Mutating a minibinder against a Bacteroidota DNA repair protein

The target is a DNA repair protein from a Bacteroidota bacterium, or possibly one domain of it.

Target sequence: MARNKFKHTPSDVFPAGVFELEVSYTRKATARIKLTSSDEVAVFARTFIYKPGSIQYCERFFVLLLSRSNECFGFKQISQGGITATFTDAKLIFQTALLCHAPQIILLHNHPSGNTTPSSADLSMTKQIKKGGALLEIKVLDHVILTADGYSSLADDGLM

Starting minibinder sequence: MKFDEEKMQKLIEKVKKLLKGNDGKAPMVLEAILSAMQQVPPDQSKEVKKRILKAFENFVEKFVKDPEVKKLANEIIKEFKKFIN

Predicted structure:
């Protein structure tokens, strides 16, 4: 049986024993984390995704992968340094969701400034991802913007 | 017949070239599906492979109108079925 070939990131580019993950779904935890509110998403993000202090450092954009019962089984960083390339990010989001068999996703990023207000780019990108998801029967449940002291939810605020 | 990875990659790249310059959601979604098909590991479960193929088949049926793209998509489907088996 032939192994999938990784894009070249040889083991000597990463710490010893670490290499780039295969493009495949693998569940490693016996318990799954249910995310049924924006507050739970924010708590999850602070606990498992952002290192202490990193929220104030630079923008990082993630997709959270959820089952139909709202259980988060994975997440992936899509971009860093701001939201600038919507079609490339959208393609990677859907590619990830398809490969991981995720019927539902949540979009997540941080504003280092502390301003929870979505930018026009945030709104436009969310709308595009939601429309693209509909073509694939992938639900975009929310887009959460995280700051050091708070968060906002586009779904809760009626902005998506 | 045996799965031909080089043939499938060539077919997929042909479709991607035909989609260049199209900014709509349908071309973007089609490219995302094609990229996922390119990256499915050989040892991925048949169930996941079949679901990706089904997503592609449904999308092509519902949203692809161009006869040339549709012909290439059908060749991709045929080749991907060999990859599943």

All the structures and binding effects described here are computed predictions, and none has been measured.

1. Is I33V predicted to weaken or strengthen the binder's grip on the target? Neither: the modelled grip is essentially unchanged. Ile33, in the binder's second helix, rests against the target's Leu136. Valine keeps that contact and also meets the target's Leu98, while elsewhere the binder's Glu31 and Val48 come against the target's Phe87 and His101, respectively. Both side chains are branched and nonpolar, which probably lets either sit comfortably among leucines. The added contacts bring no advantage, so the starting design remains the template, the best design so far and the one on which the next variant is built.

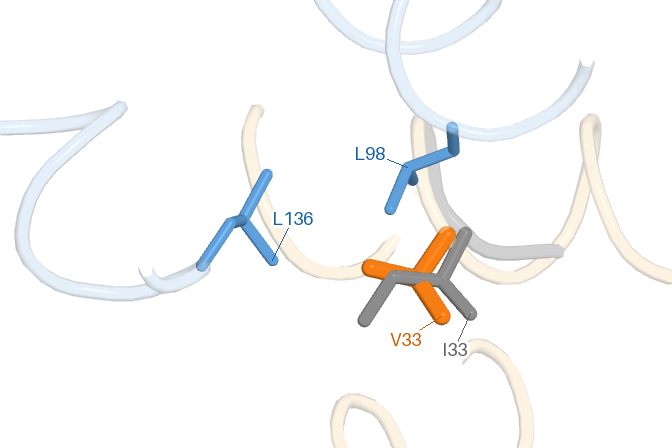
I33V beside the target's Leu98 and Leu136, with the old side chain in gray, the new one in orange and the target's residues in blue. The close-ups each come from a single predicted structure, whose polar contacts are dashed; the text goes by what most predictions agree on, which may be fewer bonds.

2. How does A36W affect the predicted affinity for the target? It decreases sharply. Ala36, about a turn further along the binder's second helix, nestles against the target's Gln95, Leu98 and Leu99. With tryptophan there, the complex can no longer be modelled reliably. Leucines would ordinarily welcome a nonpolar ring, but the helix probably lies so close to the target here that a side chain this large has nowhere to go. The template keeps Ala36.

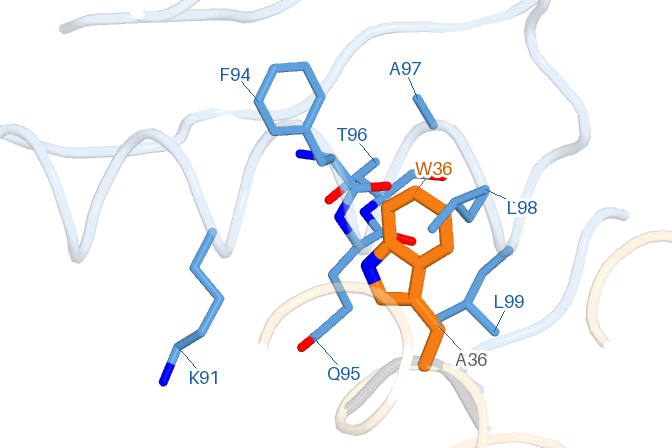
A36W, with the variant laid onto the earlier design's pose, near the target's Lys91 and the stretch from Phe94 to Leu99.

3. Gain, loss or no change in predicted binding from F63W? No change. Phe63, in the binder's third helix, leans on the target's Leu135, and tryptophan does the same. Elsewhere, the hydrogen bond between the binder's Gln39 and the target's Gln95 disappears. This position seems to have room for a larger aromatic ring, but the extra surface finds no new partner. The template keeps Phe63.

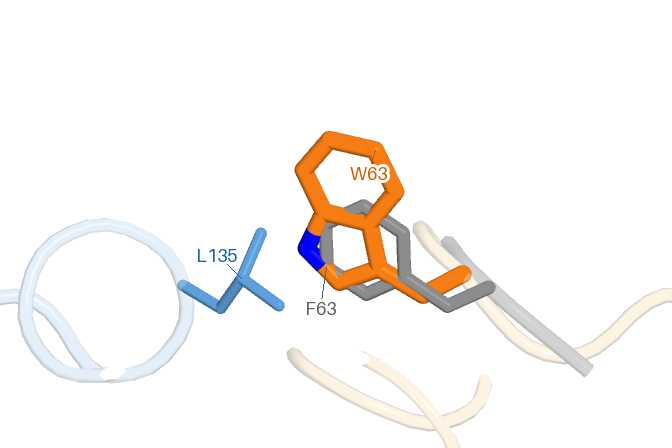
The F63W mutation next to the target's Leu135.

4. Would you expect K14Q to loosen or tighten the binder's hold? Neither, as the predicted hold stays about the same. Position 14 lies in the binder's first helix, where neither lysine nor glutamine keeps up any contact with the target. The binder's Glu31 does pick up a contact with the target's Phe87, to no evident benefit. Exchanging one long polar side chain for another away from the interface probably matters little, even when a charge is removed. The template stays as it is.

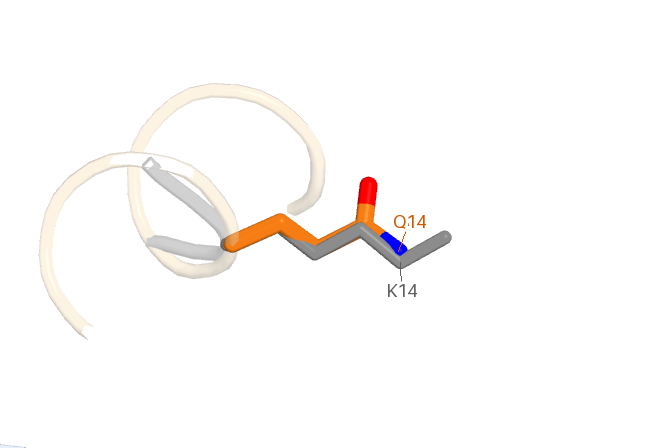
K14Q, with the old binder laid onto the new pose and no target residue close enough to be drawn.

5. What does P42T do to the computed affinity? It lowers it greatly. Pro42 sits in the loop between the binder's second and third helices and has no lasting contact with the target, yet the threonine variant finds no dependable docking position. The contacts do not explain this. One possibility is that proline, whose ring restricts the backbone, helps the loop hold the two helices in the arrangement that fits the target. Pro42 stays in the template.

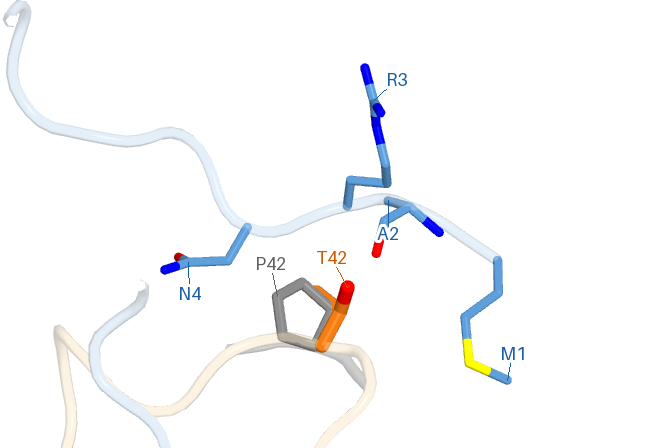
P42T, with the variant laid onto the earlier design's pose, alongside the target's Met1, Ala2, Arg3 and Asn4.

6. Does Q39L bring a gain, a loss or no change? No appreciable change in predicted binding. Gln39, toward the end of the binder's second helix, forms a hydrogen bond with the target's Gln95. Leucine cannot make that bond, and instead lies against Gln95 and the target's Leu99. The new nonpolar contact may make up for the lost polar one, or the bond may simply be worth little, as its harmless disappearance with F63W also suggests. The template retains Gln39.

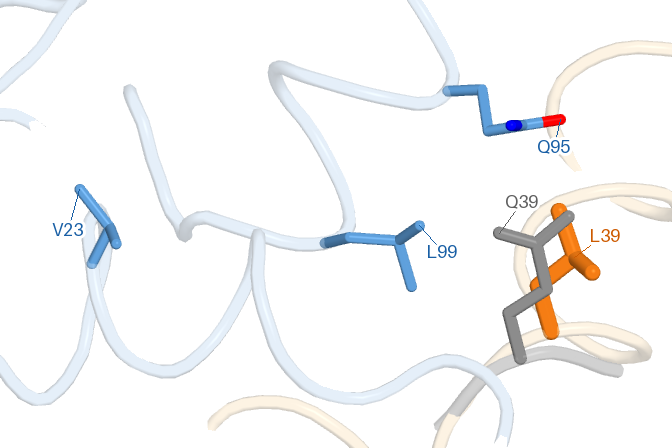
The Q39L mutation with the target's Val23, Gln95 and Leu99.

7. Is the modelled grip weaker or stronger with E31Q? Far weaker. Glu31, in the binder's second helix, lies along the target's Lys91 and forms a salt bridge with it. Glutamine has nearly the same size and shape but no negative charge, and with it the binder has no credible placement on the target. Because so little else changes, the charge pairing with Lys91 is the likeliest thing that the variant is missing. The template keeps Glu31.

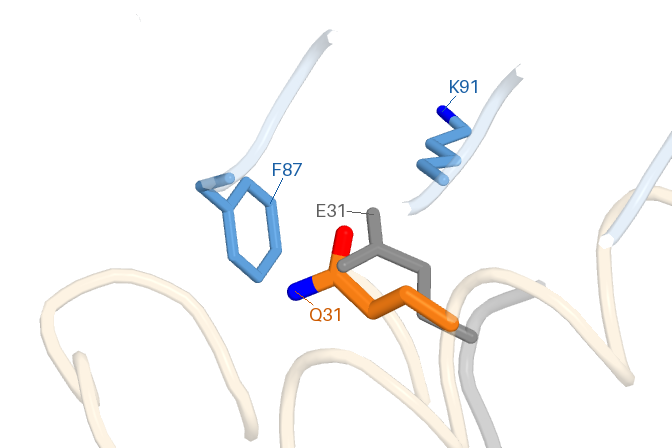
The E31Q mutation beside the target's Phe87 and Lys91.

8. How does affinity respond to M1S and I52L together? The predicted affinity increases. Position 1 is at the binder's loose amino terminus, where neither methionine nor serine engages the target. Ile52, in the third helix, only grazes the target's Leu98 and Leu99, whereas leucine settles properly against Leu98. Leucine branches one carbon further from the backbone than isoleucine and is generally more at home in a helix, either of which could help. That makes I52L the more plausible contributor, but the mutations are not tested separately, so neither can be given the credit. Both go into the new template.

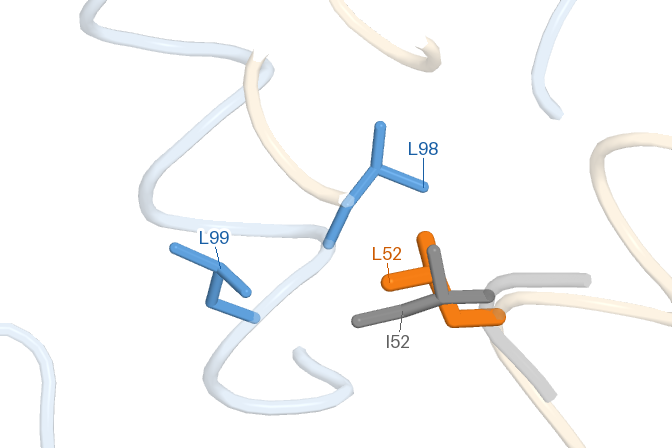
The I52L mutation next to the target's Leu98 and Leu99.

9. Gain, loss or no change from A32V? A large predicted loss. Ala32, in the middle of the binder's second helix, sits against the target's Lys91. Valine adds just two methyl groups, yet no trustworthy model of the complex emerges. Its branch lies right beside the backbone, where it would probably crowd a closely approaching target, and it also suits a helix less well than alanine does. The template keeps Ala32.

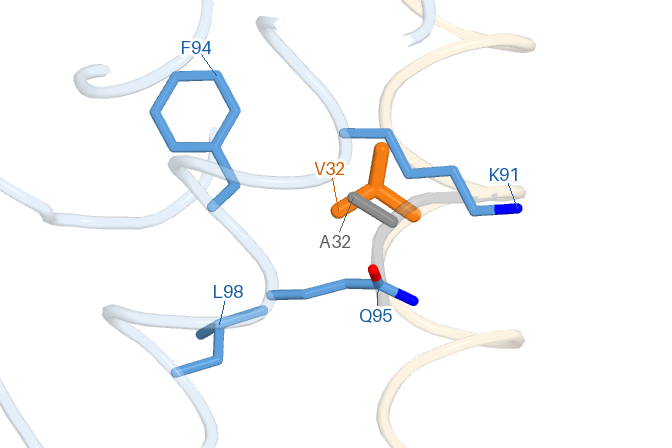
The A32V mutation among the target's Lys91, Phe94, Gln95 and Leu98.

10. Does R51Y weaken or strengthen the grip? It is predicted to strengthen it. Arg51, in the binder's third helix, touches the target's His101 and forms a hydrogen bond with it. Tyrosine gives up that bond but stays against His101 and also reaches the target's Leu98. A broad, flat ring seems well suited to spanning a histidine and a leucine, covering nonpolar surface that the charged arginine leaves unused. Tyr51 is carried into the template.

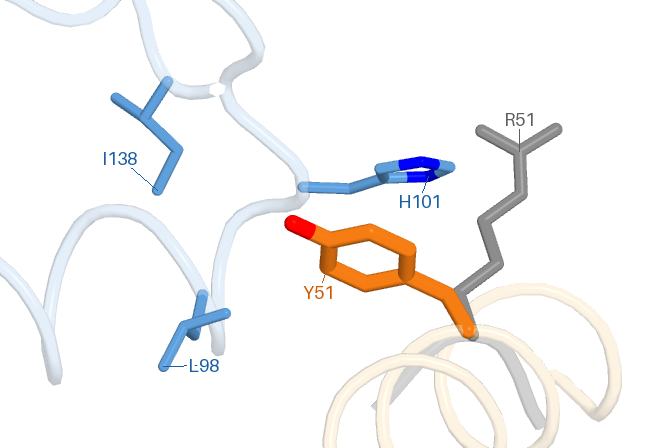
The R51Y mutation with the target's Leu98, His101 and Ile138.

11. What is the effect of K25P on affinity? The computed affinity increases greatly. Lys25, at the beginning of the binder's second helix, touches the target's Gln128 and Lys131, while proline touches only Lys131. A shorter list of contacts does not account for the improvement, so other chemistry is probably at work. Proline disrupts the middle of a helix but often fits its first turn, where it can steady the backbone. The mutation also removes a positive charge from beside the positively charged Lys131. Pro25 joins the template.

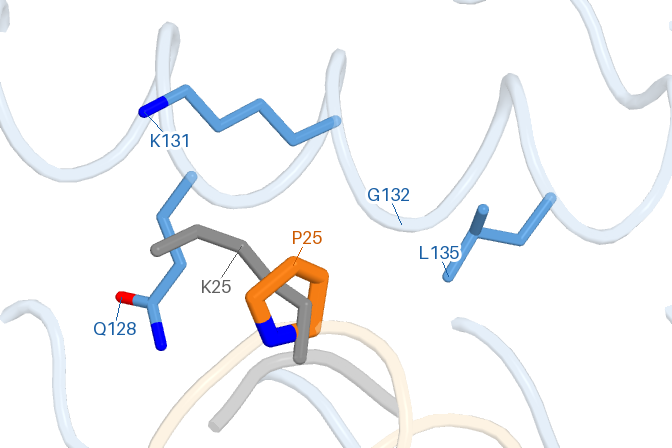
The K25P mutation near the target's Gln128, Lys131, Gly132 and Leu135.

12. Is Y51L a gain, a loss or neither? A large loss in predicted binding. The binder's Tyr51 spans the target's Leu98 and His101, but leucine reaches only His101. Elsewhere, the binder's Met28 loses touch with the target's Lys91, and the binder's Lys16 comes close to that same lysine, putting like charges together. Being nonpolar is evidently not enough at position 51. Leucine offers neither tyrosine's reach to Leu98 nor the hydrogen bond that arginine makes, which may be why it serves poorly. The template keeps Tyr51.

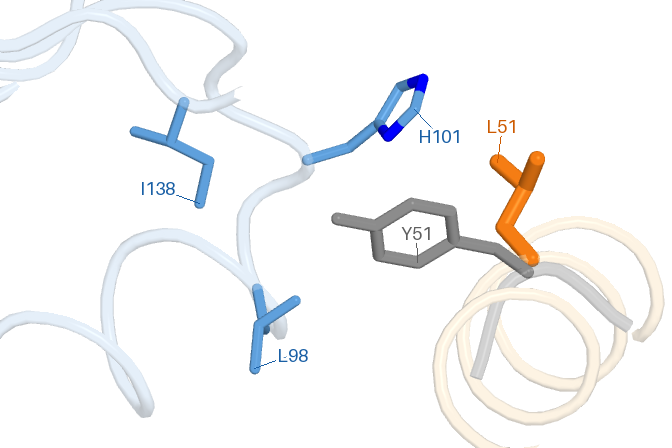
The Y51L mutation with the target's Leu98, His101 and Ile138.

13. Do P25K and N74K together loosen or tighten the hold? They loosen it, according to the prediction. Back at the start of the binder's second helix, lysine touches the target's Gln128 in place of proline's contact with Lys131. Position 74, in the fourth helix, stays clear of the target as either asparagine or lysine. Since K25P is favorable on its own, undoing it is the likely cause, though this variant cannot reveal what N74K contributes. Neither mutation enters the template.

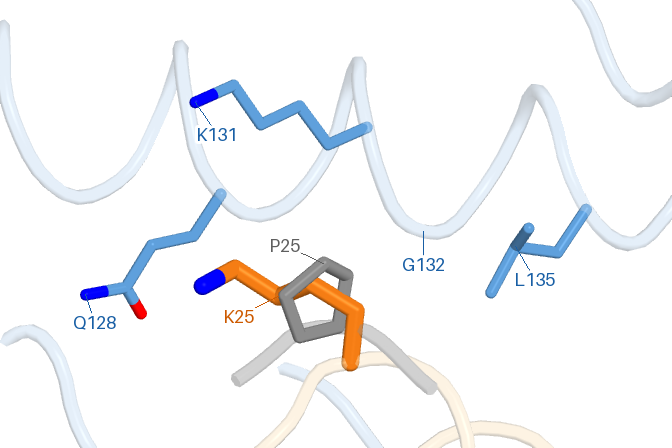
The P25K mutation near the target's Gln128, Lys131, Gly132 and Leu135.

14. How does V29W alter the expected affinity? It decreases steeply. Val29, in the binder's second helix, fits against the target's Gly132, Leu135 and Leu136. The tryptophan variant cannot be placed on the target with any certainty. Glycine has no side chain, so it probably leaves a shallow hollow between the leucines that a valine fills and a double ring overfills. Compare position 63, which also meets Leu135 but accepts tryptophan: the available space seems to matter as much as the partner. Val29 remains in the template.

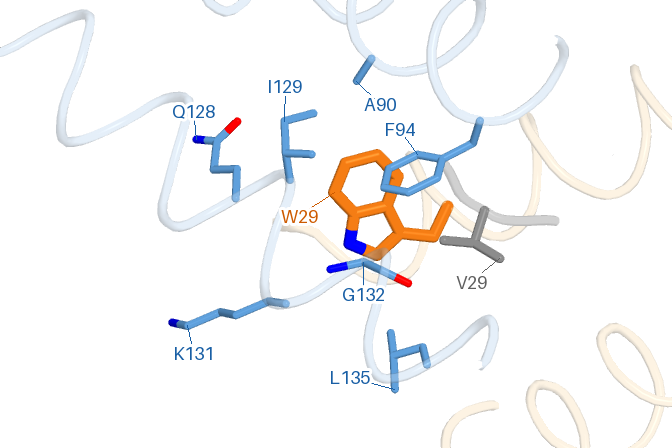
The V29W mutation among the target's Ala90, Phe94, Gln128, Ile129, Lys131, Gly132 and Leu135.

15. Gain, loss or no change from I33H? A large loss is predicted. In the current template, the binder's Ile33 touches the target's Leu98 and Leu136. Histidine touches the same residues, but the binder shifts its position on the target. A flat, polar ring between leucines probably fits badly and leaves its nitrogens short of hydrogen-bonding partners. Together with the tolerated I33V, this suggests that the site accepts some variation in size provided the side chain stays aliphatic. The template keeps Ile33.

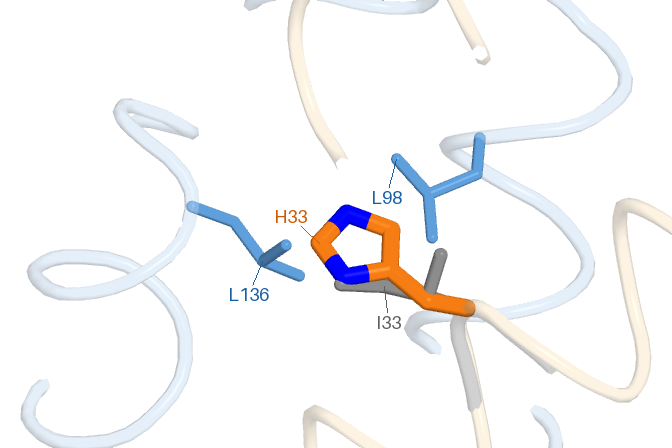
The I33H mutation beside the target's Leu98 and Leu136.

16. Is the grip weaker or stronger after A32E? The modelled grip is much weaker. The binder's Ala32 now rests against the target's Phe94 as well as Lys91, and with glutamate in its place no convincing complex forms. A nearby lysine might seem to invite an acid, but this one would probably be squeezed against a nonpolar ring. Valine and glutamate differ in chemistry and both fare badly, which points to their shared feature, greater size than alanine. The template again keeps Ala32.

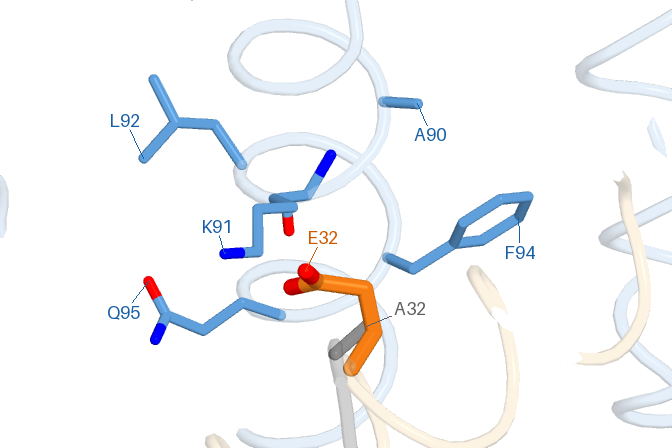
The A32E mutation among the target's Ala90, Lys91, Leu92, Phe94 and Gln95.

17. What do G24L and A26F together do to affinity? The predicted affinity falls a long way. The binder's Gly24, in the loop before the second helix, brushes the target's Phe87, and Ala26, just inside that helix, brushes the target's Leu135. Neither of the larger replacements holds a contact with the target, and a new hydrogen bond from the binder's Ser35 to the target's Gln95 does not rescue the variant. The loop may need glycine's backbone freedom, or phenylalanine may disturb the start of the helix, but the two effects cannot be separated. Neither mutation is kept.

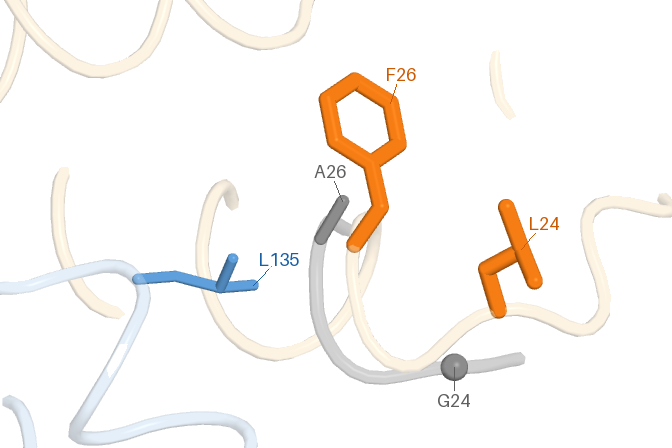
The G24L and A26F mutations with the target's Leu135.

The best design overall is the template established in variant 11, carrying M1S, K25P, R51Y and I52L. It is predicted to bind far better than the starting design, and its interface is modelled with confidence.

Final minibinder sequence: SKFDEEKMQKLIEKVKKLLKGNDGPAPMVLEAILSAMQQVPPDQSKEVKKYLLKAFENFVEKFVKDPEVKKLANEIIKEFKKFIN

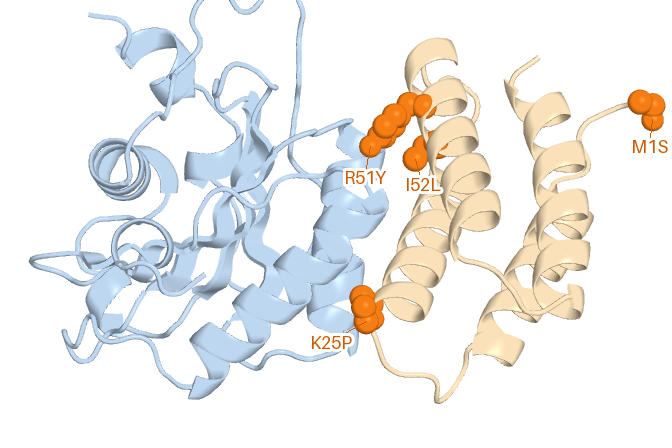
The whole final complex, with the target in pale blue, the binder in pale orange and the side chains that differ from the start as orange spheres.

What does this target want from a binder? The predictions favor a helix laid closely along its largely nonpolar face. In the binder's second helix, Met28 covers the target's Phe87, Ala90, Lys91 and Phe94, while compact aliphatic side chains at 29 and 33 meet its Leu135, Leu136 and Leu98. Alanine is favored at binder positions 32 and 36, proline at 25, and a negative charge at 31 to pair with the target's Lys91. Ser35 and Gln39 face the target's Gln95, with leucine doing about as well at 39.

From the binder's third helix, the predictions favor tyrosine at 51 to span the target's Leu98 and His101, with Leu52, adopted alongside M1S, also against Leu98. The binder's Phe59 and an aromatic ring at 63 cover the target's Leu135, and its Lys62 forms a salt bridge with the target's Glu137, although positions 59 and 62 are never varied.

The predictions argue against adding bulk at binder positions 29, 32 and 36, putting a polar ring at 33, neutralizing Glu31, trading Tyr51 for leucine, or enlarging Gly24 and Ala26 together. They also favor keeping Pro42, even though it has no steady contact with the target.